The surface that this antibody Fv covered on its target, a bacterial MIP18 family-like domain-containing protein, was mostly beta strand, with loops at its edges. Acidic and basic side chains lay among small hydrophobic ones, offering a binder both polar partners and places to rest a ring.

The target sequence: MSNDDDRSVRDFMPEPGGTTDLSAQAGASLPSGEEAADKSKIIEALRTVYDPEIPVNIYDLGLVYRSDIDHRGRVAVEMTLTAPACPVASEMPQWVADAVASVEGVGEVHVCLVWDPPWDQDMMSEDARLELGMF

The starting Fv: VH: QVQLQQSGPRLVRPSQTLSLTCAISGDSITDPFVYWSWIRQSPSRGLEWLGRTYYYDGWRNDYAVSVKSRITVNPDTSRNQFTLQLNSVTPEDTALYYCARFSLSPGAMGFDYWGQGTLVTVSS VL: QSALTQPASVSGSPGQSITISCTGTSSDIGNNGLVTWYQQHPDKAPKVLLYYVNKRPSGVSSRFSGSKSGNTASLTISGLQAEDQADYHCSSYAGRRYTVFGGGTKLTVL

Backbone model:
Amino acid sequence: MSNDDDRSVRDFMPEPGGTTDLSAQAGASLPSGEEAADKSKIIEALRTVYDPEIPVNIYDLGLVYRSDIDHRGRVAVEMTLTAPACPVASEMPQWVADAVASVEGVGEVHVCLVWDPPWDQDMMSEDARLELGMF
Amino acid sequence: QVQLQQSGPRLVRPSQTLSLTCAISGDSITDPFVYWSWIRQSPSRGLEWLGRTYYYDGWRNDYAVSVKSRITVNPDTSRNQFTLQLNSVTPEDTALYYCARFSLSPGAMGFDYWGQGTLVTVSS
Amino acid sequence: QSALTQPASVSGSPGQSITISCTGTSSDIGNNGLVTWYQQHPDKAPKVLLYYVNKRPSGVSSRFSGSKSGNTASLTISGLQAEDQADYHCSSYAGRRYTVFGGGTKLTVL
Repeated sequence: MSNDDDRSVRDFMPEPGGTTDLSAQAGASLPSGEEAADKSKIIEALRTVYDPEIPVNIYDLGLVYRSDIDHRGRVAVEMTLTAPACPVASEMPQWVADAVASVEGVGEVHVCLVWDPPWDQDMMSEDARLELGMF
Repeated sequence: QVQLQQSGPRLVRPSQTLSLTCAISGDSITDPFVYWSWIRQSPSRGLEWLGRTYYYDGWRNDYAVSVKSRITVNPDTSRNQFTLQLNSVTPEDTALYYCARFSLSPGAMGFDYWGQGTLVTVSS
Repeated sequence: QSALTQPASVSGSPGQSITISCTGTSSDIGNNGLVTWYQQHPDKAPKVLLYYVNKRPSGVSSRFSGSKSGNTASLTISGLQAEDQADYHCSSYAGRRYTVFGGGTKLTVL
């Protein structure tokens, strides 16, 4: 399924369904006079995105290494994956970008994958560990 | 309109500390979308990232493994600047030193603003 | 040694196209979209030429294009001009400890 950008855009990419980078963008410039969302709204949006293999949202899993929003509503997210070789996981950056861009007061969103430090389960929040039965 | 202005000595004796300062204008050192970095360049090694400082829930630093035991990068918010200190230098630390801003902003990714460069020679 | 491998030099005549390669590992290039190319003229700091493999910043000529296949990223300069004579550096950003550069490529316009 393509998003609105795909309807008018870049079917000239070299590989079907893939990109040559593992990053994603969404949203558009915040309209003049509109107030940027605060960071708590970005975190709420991140909590709506789930890992395809572990039934916990990516924020509580500890997959989000950095997320910030500026006064113009631009958002940058650095995140990683639990399984870097999984083909389905390559779609997660776009899921994150779309979720964050849907927040009122968010303009342009940029999500990039980083691999250092490698994720491990000790990065999960206490609530996530309890939910999964890990002590 | 972001500008990075470097200062510091150009000659340093072996075993001493190399110290450079990078003054920032047109941006804040606490900008949530950037990392403030030091990079050096030599004919034998090309460009070499040394480390960074940035503000994210407190001040953070990351350093290249090759220099981690000798490097410190310090922010100074009151002067809107950051410094490089590299201890115990040898002639192999002779290089052109740059400060640079690494941007995370949508529409750009990478070192988008660089200082003018300071050629530091380490010799007796 | 540089973590990314570039040819030391490349040459071409005005009007031709040339390509500069940048090869790394799967974590540096293959699975990493944070590949940036820098152009550096003599006695100047590098400047961003392409980011995210193939995106051009405002003000960069459409003669510069990028691609990636496997563990190799490529910079292509079409319609070569004398002003393109410079050093070209690739880089990859992996996170906390890790921005790596290629060794650089000197482009000579004949």

All structures and binding effects described here were computed, and none was measured. Binder residues carry H: for the heavy chain or L: for the light chain, and residues without a prefix belong to the target. Numbering runs sequentially along each chain. At every step, a script applied mutations to the incumbent, the best design up to that point.

In step 1, given H:P32A, predicted binding rose. In CDR-H1, H:Pro32 had rested against Asp68 and made a backbone hydrogen bond to Arg66. Alanine kept only the Asp68 contact, so the contacts did not explain the gain, though a smaller residue free of proline's ring may have let the loop settle more easily. This variant became the incumbent.

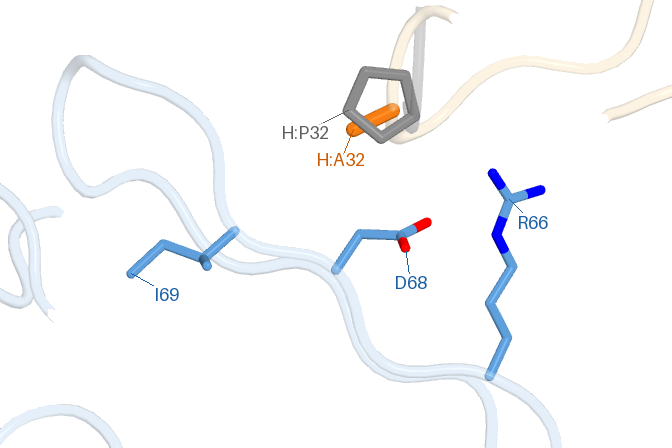
H:P32A beside Arg66, Asp68 and Ile69, with the old side chain in gray, the new one in orange and target residues in blue. Dashes in these pictures mark polar contacts in a single prediction; the description keeps to bonds found in a majority of the models.

Introduced together in step 2, H:P106K and L:N54H were predicted to impair binding severely. H:Pro106 in CDR-H3 had lain against Arg74, Glu108 and His110, while L:Asn54 in CDR-L2 had no consistent partner. The variant could not be placed reliably on the target and was dropped. Trading a compact ring for a long, positive side chain near Arg74 was a plausible cause, but neither mutation was tested alone.

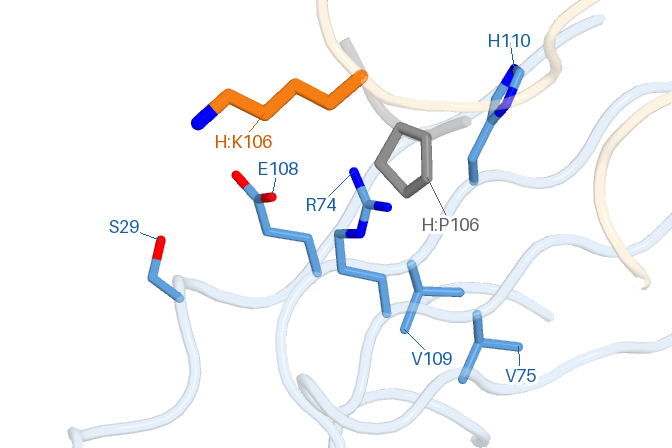
H:P106K, overlaid on the earlier design's pose, near Arg74, Glu108 and His110.

Step 3 paired H:Y56G with L:A94P, and the expected effect on affinity was beneficial. H:Tyr56 in CDR-H2 had leaned on Arg66 and Asp68 and hydrogen-bonded to the Ser67 backbone, whereas glycine only grazed Asp68. In CDR-L3, the new proline preserved alanine's backbone bonds to Trp115 and Asp116. The binder shifted, giving up CDR-H1 contacts with Asp68 and the bond from H:Leu104 to His110, while H:Asp31 gained a salt bridge to Arg74. Both mutations were carried forward.

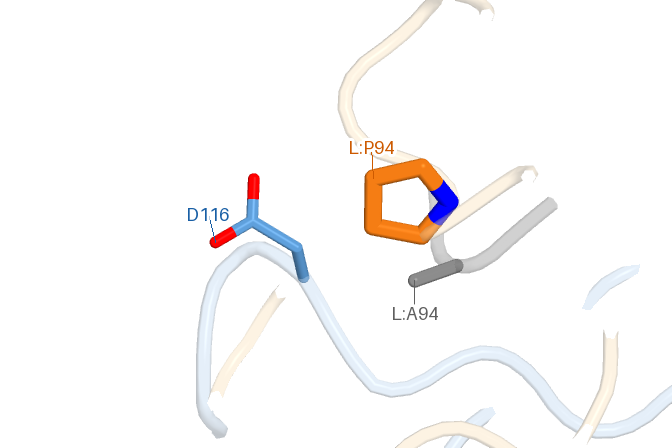
L:A94P next to Asp116.

With H:G56Y in step 4, modelled binding dropped. The restored tyrosine recovered its contacts with Arg66, Ser67 and Asp68, but the binder moved and H:Asp31 lost its salt bridge. Because L:Pro94 was still present, this isolated a benefit of glycine, which stayed. The ring's contacts seemed to come at the price of a less favorable overall placement.

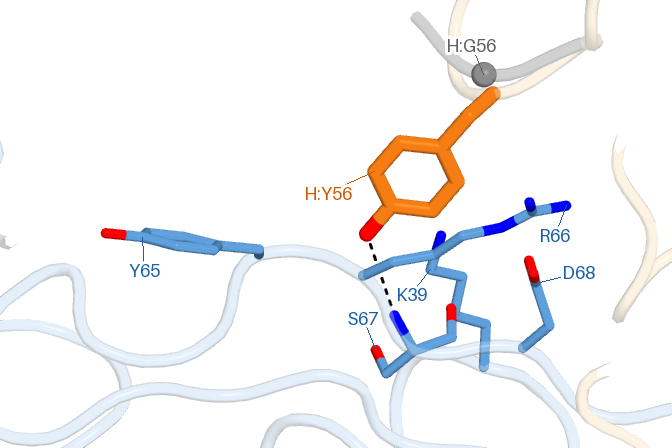
H:G56Y near Arg66, Ser67 and Asp68, with the old binder overlaid on the new pose.

In step 5, H:G56N and L:R96Y greatly weakened predicted binding. Both positions had scarcely reached the target before. Now the asparagine hydrogen-bonded to Lys39 and touched Asp68, and the CDR-L3 tyrosine lay against Tyr65 and Pro117. However, the binder shifted, and H:Tyr55 lost its backbone bond to Arg66 and its contact with Asp70. The local gains apparently cost more elsewhere, and the incumbent stood.

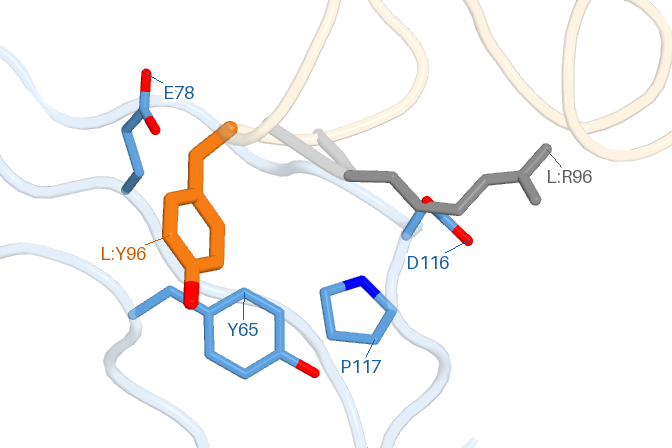
L:R96Y near Tyr65, Asp116 and Pro117, with the old binder overlaid on the new pose.

For H:A32E, in step 6, the computed effect on affinity was strongly detrimental. In the incumbent, H:Ala32 sat against Asp70, its backbone bonded to both Arg66 and Asp70. The glutamate variant yielded no trustworthy structure of the complex and was discarded. A longer side chain may not have fitted, and a negative charge beside Asp68 and Asp70 could have added repulsion.

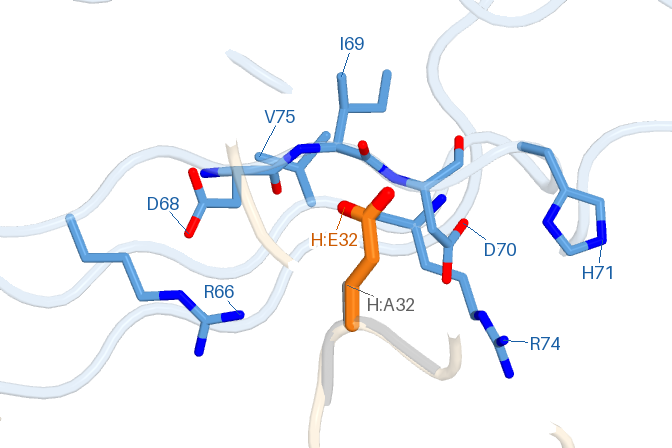
H:A32E, overlaid on the earlier design's pose, among Arg66, Asp68, Asp70 and Arg74.

Given H:D31W and L:G33M in step 7, predicted binding fell sharply. Tryptophan still lay against Arg74 but could not replace the aspartate's salt bridge. In CDR-L1, methionine made fuller contact with Leu22 than glycine had, and the binder changed position. Losing the charge pair may have mattered, although the two mutations could not be judged separately. Neither was kept.

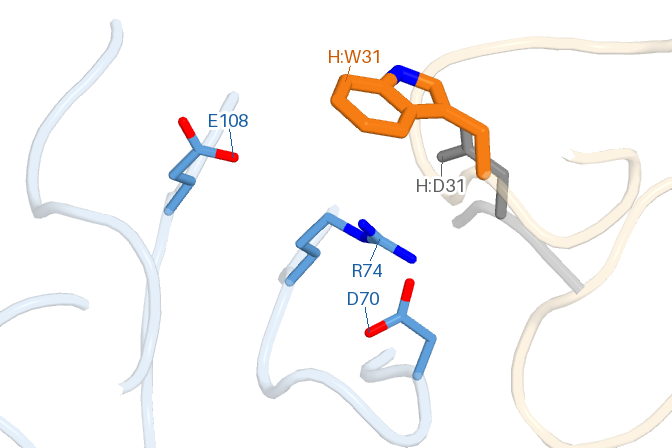
H:D31W beside Asp70, Arg74 and Glu108.

Introduced alone in step 8, H:A32H badly impaired modelled binding. Histidine kept the backbone bond to Arg66 and still touched Asp70, but no longer hydrogen-bonded to it. H:Tyr55 lost its hold on both residues, even as H:Met109 gained a contact with Cys112. Taken with the glutamate result, this suggested that position 32 had little room, whatever the charge. Alanine remained.

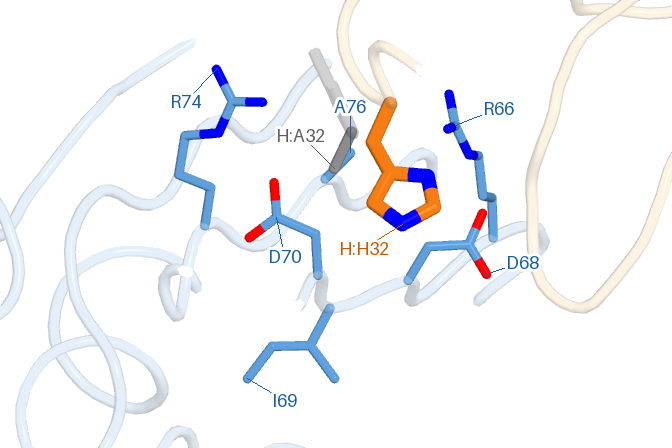
H:A32H among Arg66, Asp68, Asp70 and Arg74.

Step 9 combined H:D31E and H:D57E, with a strongly detrimental predicted effect on affinity. Each mutation preserved the charge and added one carbon. H:Glu31 only brushed Arg74, without the salt bridge. In CDR-H2, H:Glu57 exchanged a backbone bond to Asp68 for a salt bridge to Lys39, while bringing its negative charge close to Asp68. H:Ala32 also lost its backbone bonds. Reach seemed to matter as well as charge, and the incumbent kept its aspartates.

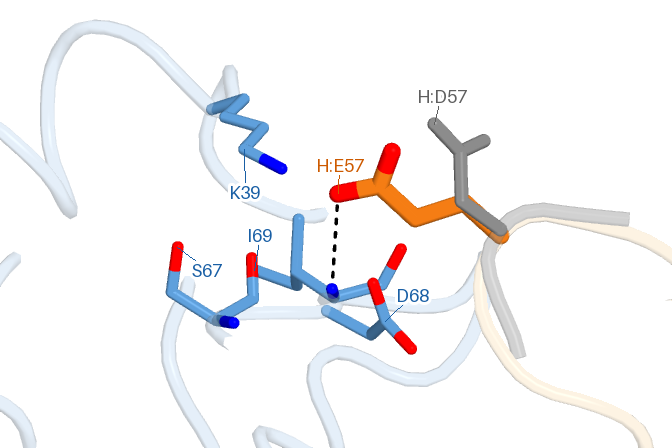
H:D57E near Lys39, Asp68 and Ile69, with the old binder overlaid on the new pose.

Computed binding declined with H:D31S in step 10. Serine removed the like-charge encounter with Asp70, but also the salt bridge to Arg74. The binder shifted, gaining backbone bonds to His110 and Asp116 while H:Ala32 and H:Tyr55 lost contacts. This single mutation, which was not retained, implied that attraction to Arg74 outweighed any repulsion from Asp70.

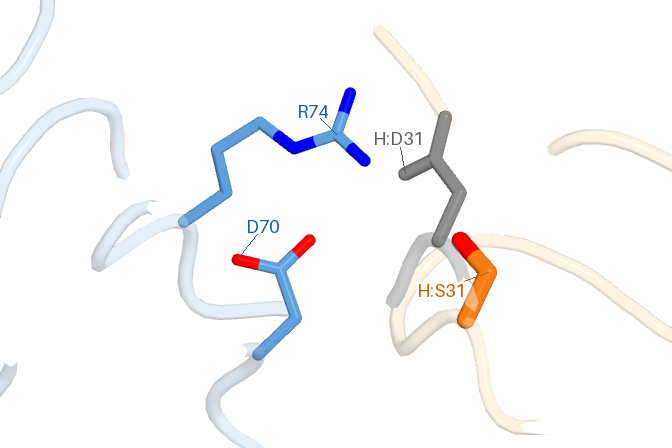
H:D31S beside Asp70 and Arg74.

In step 11, H:D27E and H:D57R were predicted to damage binding heavily. H:Asp27 in CDR-H1 had only skimmed Arg72, whereas H:Asp57 had bonded through its backbone to Asp68. Arginine there might have been repelled by nearby Lys39, but with two mutations and no dependable placement of the variant, that remained a guess. The incumbent was unchanged.

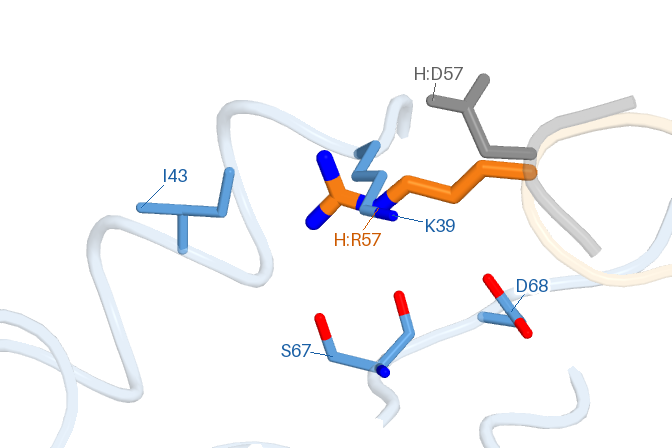
H:D57R, overlaid on the earlier design's pose, near Lys39, Ile43 and Asp68.

Step 12 brought L:P94A and L:R96H, and their expected effect on affinity was favorable. The returning alanine lacked proline's backbone bonds to Trp115 and Asp116, and histidine, like the arginine before it, hardly reached the target. Elsewhere, H:Ser105 gained a hydrogen bond to His110, and L:Leu34 left Cys112. The new bond may have helped, but the local contacts explained little and neither mutation could take sole credit. This variant became the incumbent.

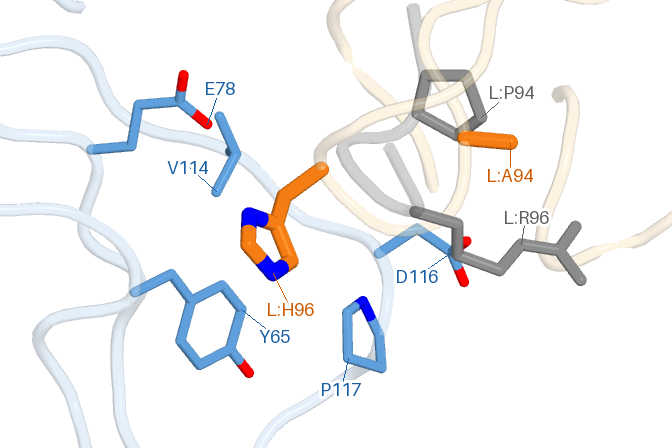
L:R96H and L:P94A near Val114, Asp116 and Pro117.

With H:A32Y and L:S27N in step 13, predicted binding dropped steeply. H:Ala32 had been held closely by Arg66 and Asp70, while L:Ser27 in CDR-L1 had only a glancing contact with Asp116. No reliable arrangement emerged for the variant, and it was set aside. Crowding by tyrosine would fit the earlier results at position 32, though the light-chain mutation may have contributed.

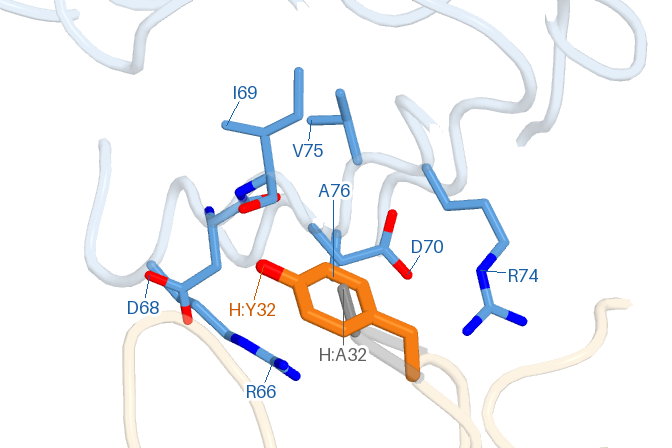
H:A32Y among Arg66, Asp68, Asp70 and Arg74.

Introduced in step 14, H:F33Y and L:N54T greatly impaired computed binding. H:Phe33 in CDR-H1 had covered Arg74, Val75, Ala76, Glu108 and His110. Tyrosine kept most of that patch and hydrogen-bonded to the Glu108 backbone, while the threonine lost a faint contact with Pro16. The binder moved, separating H:Leu104 from Cys112 and breaking the bond from H:Ser105 to His110. Accommodating the hydroxyl may have displaced CDR-H3, but its role was not isolated. Both mutations were rejected.

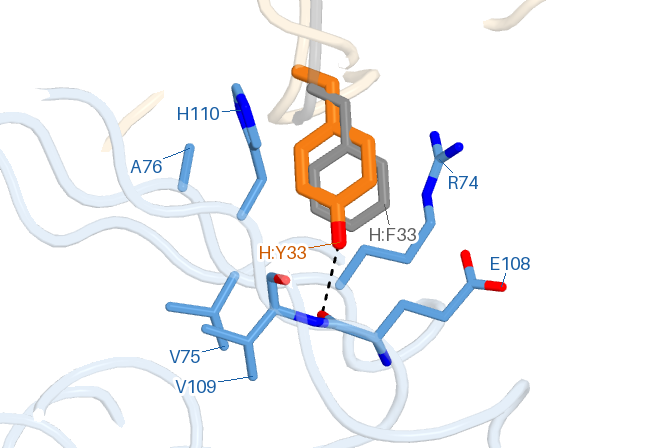
H:F33Y against Arg74, Val75, Ala76, Glu108 and His110.

For H:Y35D with L:N31V, in step 15, the modelled effect on affinity was very unfavorable. H:Tyr35 in CDR-H1 had hydrogen-bonded to both Arg66 and Glu78, whereas the shorter aspartate formed a salt bridge to Arg66 alone. The CDR-L1 valine settled against Trp115, which asparagine had only grazed. As the binder shifted, H:Ala32, H:Asp57 and H:Ser105 lost hydrogen bonds. A neutral hydroxyl probably suited the oppositely charged pair better than an acid did, and the incumbent held.

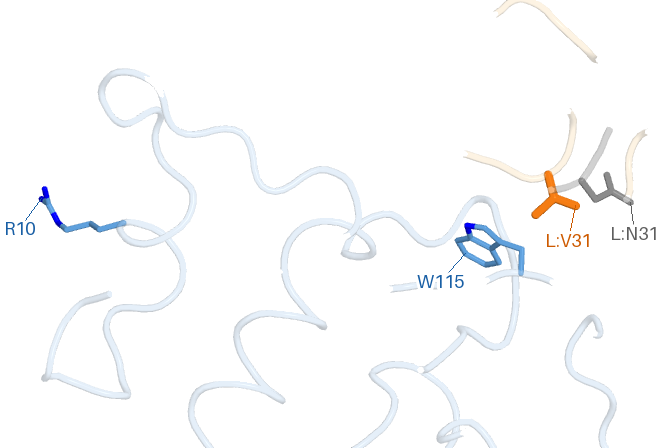
L:N31V near Arg10 and Trp115.

Given H:Y54F and H:S105G in step 16, predicted binding fell. Each mutation removed a hydroxyl. Phenylalanine in CDR-H2 still rested on Arg66, but glycine in CDR-H3 lost serine's hydrogen bond to His110, and in the shifted complex H:Phe33 left Val75. The missing bond was the more visible suspect, though unproven, and neither mutation was adopted.

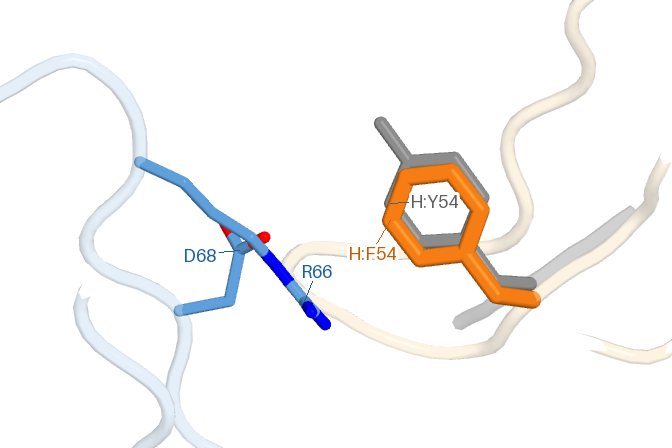
H:Y54F beside Arg66 and Asp68.

The best design overall was the incumbent from step 12, which differed from the start by H:P32A, H:Y56G and L:R96H. It was predicted to bind far better than the starting Fv, and its interface was modelled with confidence.

Its sequence: VH: QVQLQQSGPRLVRPSQTLSLTCAISGDSITDAFVYWSWIRQSPSRGLEWLGRTYYGDGWRNDYAVSVKSRITVNPDTSRNQFTLQLNSVTPEDTALYYCARFSLSPGAMGFDYWGQGTLVTVSS VL: QSALTQPASVSGSPGQSITISCTGTSSDIGNNGLVTWYQQHPDKAPKVLLYYVNKRPSGVSSRFSGSKSGNTASLTISGLQAEDQADYHCSSYAGHRYTVFGGGTKLTVL

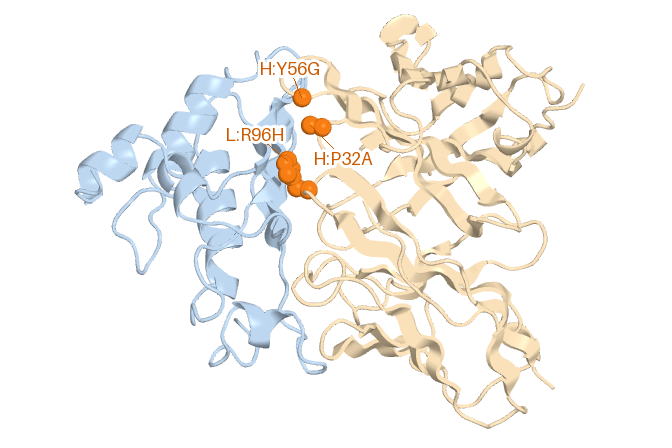
The whole final complex, with the target in pale blue, the binder in pale orange and side chains that differ from the start as orange spheres.

Against this target, the predictions favored a closely fitted CDR-H1 on the strands. That meant a short acid at H:31 to pair with Arg74, a small alanine at H:32 with its backbone bonded to Arg66 and Asp70, a nonpolar ring at H:33 over Val75 and Ala76, and a tyrosine at H:35 linking Arg66 and Glu78. In CDR-H2 they favored glycine at H:56, flanked by backbone bonds from H:Tyr55 and H:Asp57, with H:Arg60 pairing with Asp68.

The preferred model also placed H:Leu104 against Glu78 and Cys112, and a small hydroxyl at H:105 and a compact proline at H:106 against His110. In the light chain, L:Leu34 and L:Tyr52 covered Trp115, and L:Tyr93 bonded to Glu78. The predictions argued against bulk at H:32 or H:56, against changing the length or charge of H:Asp31, and against adding a local contact at the expense of the surrounding hydrogen bonds.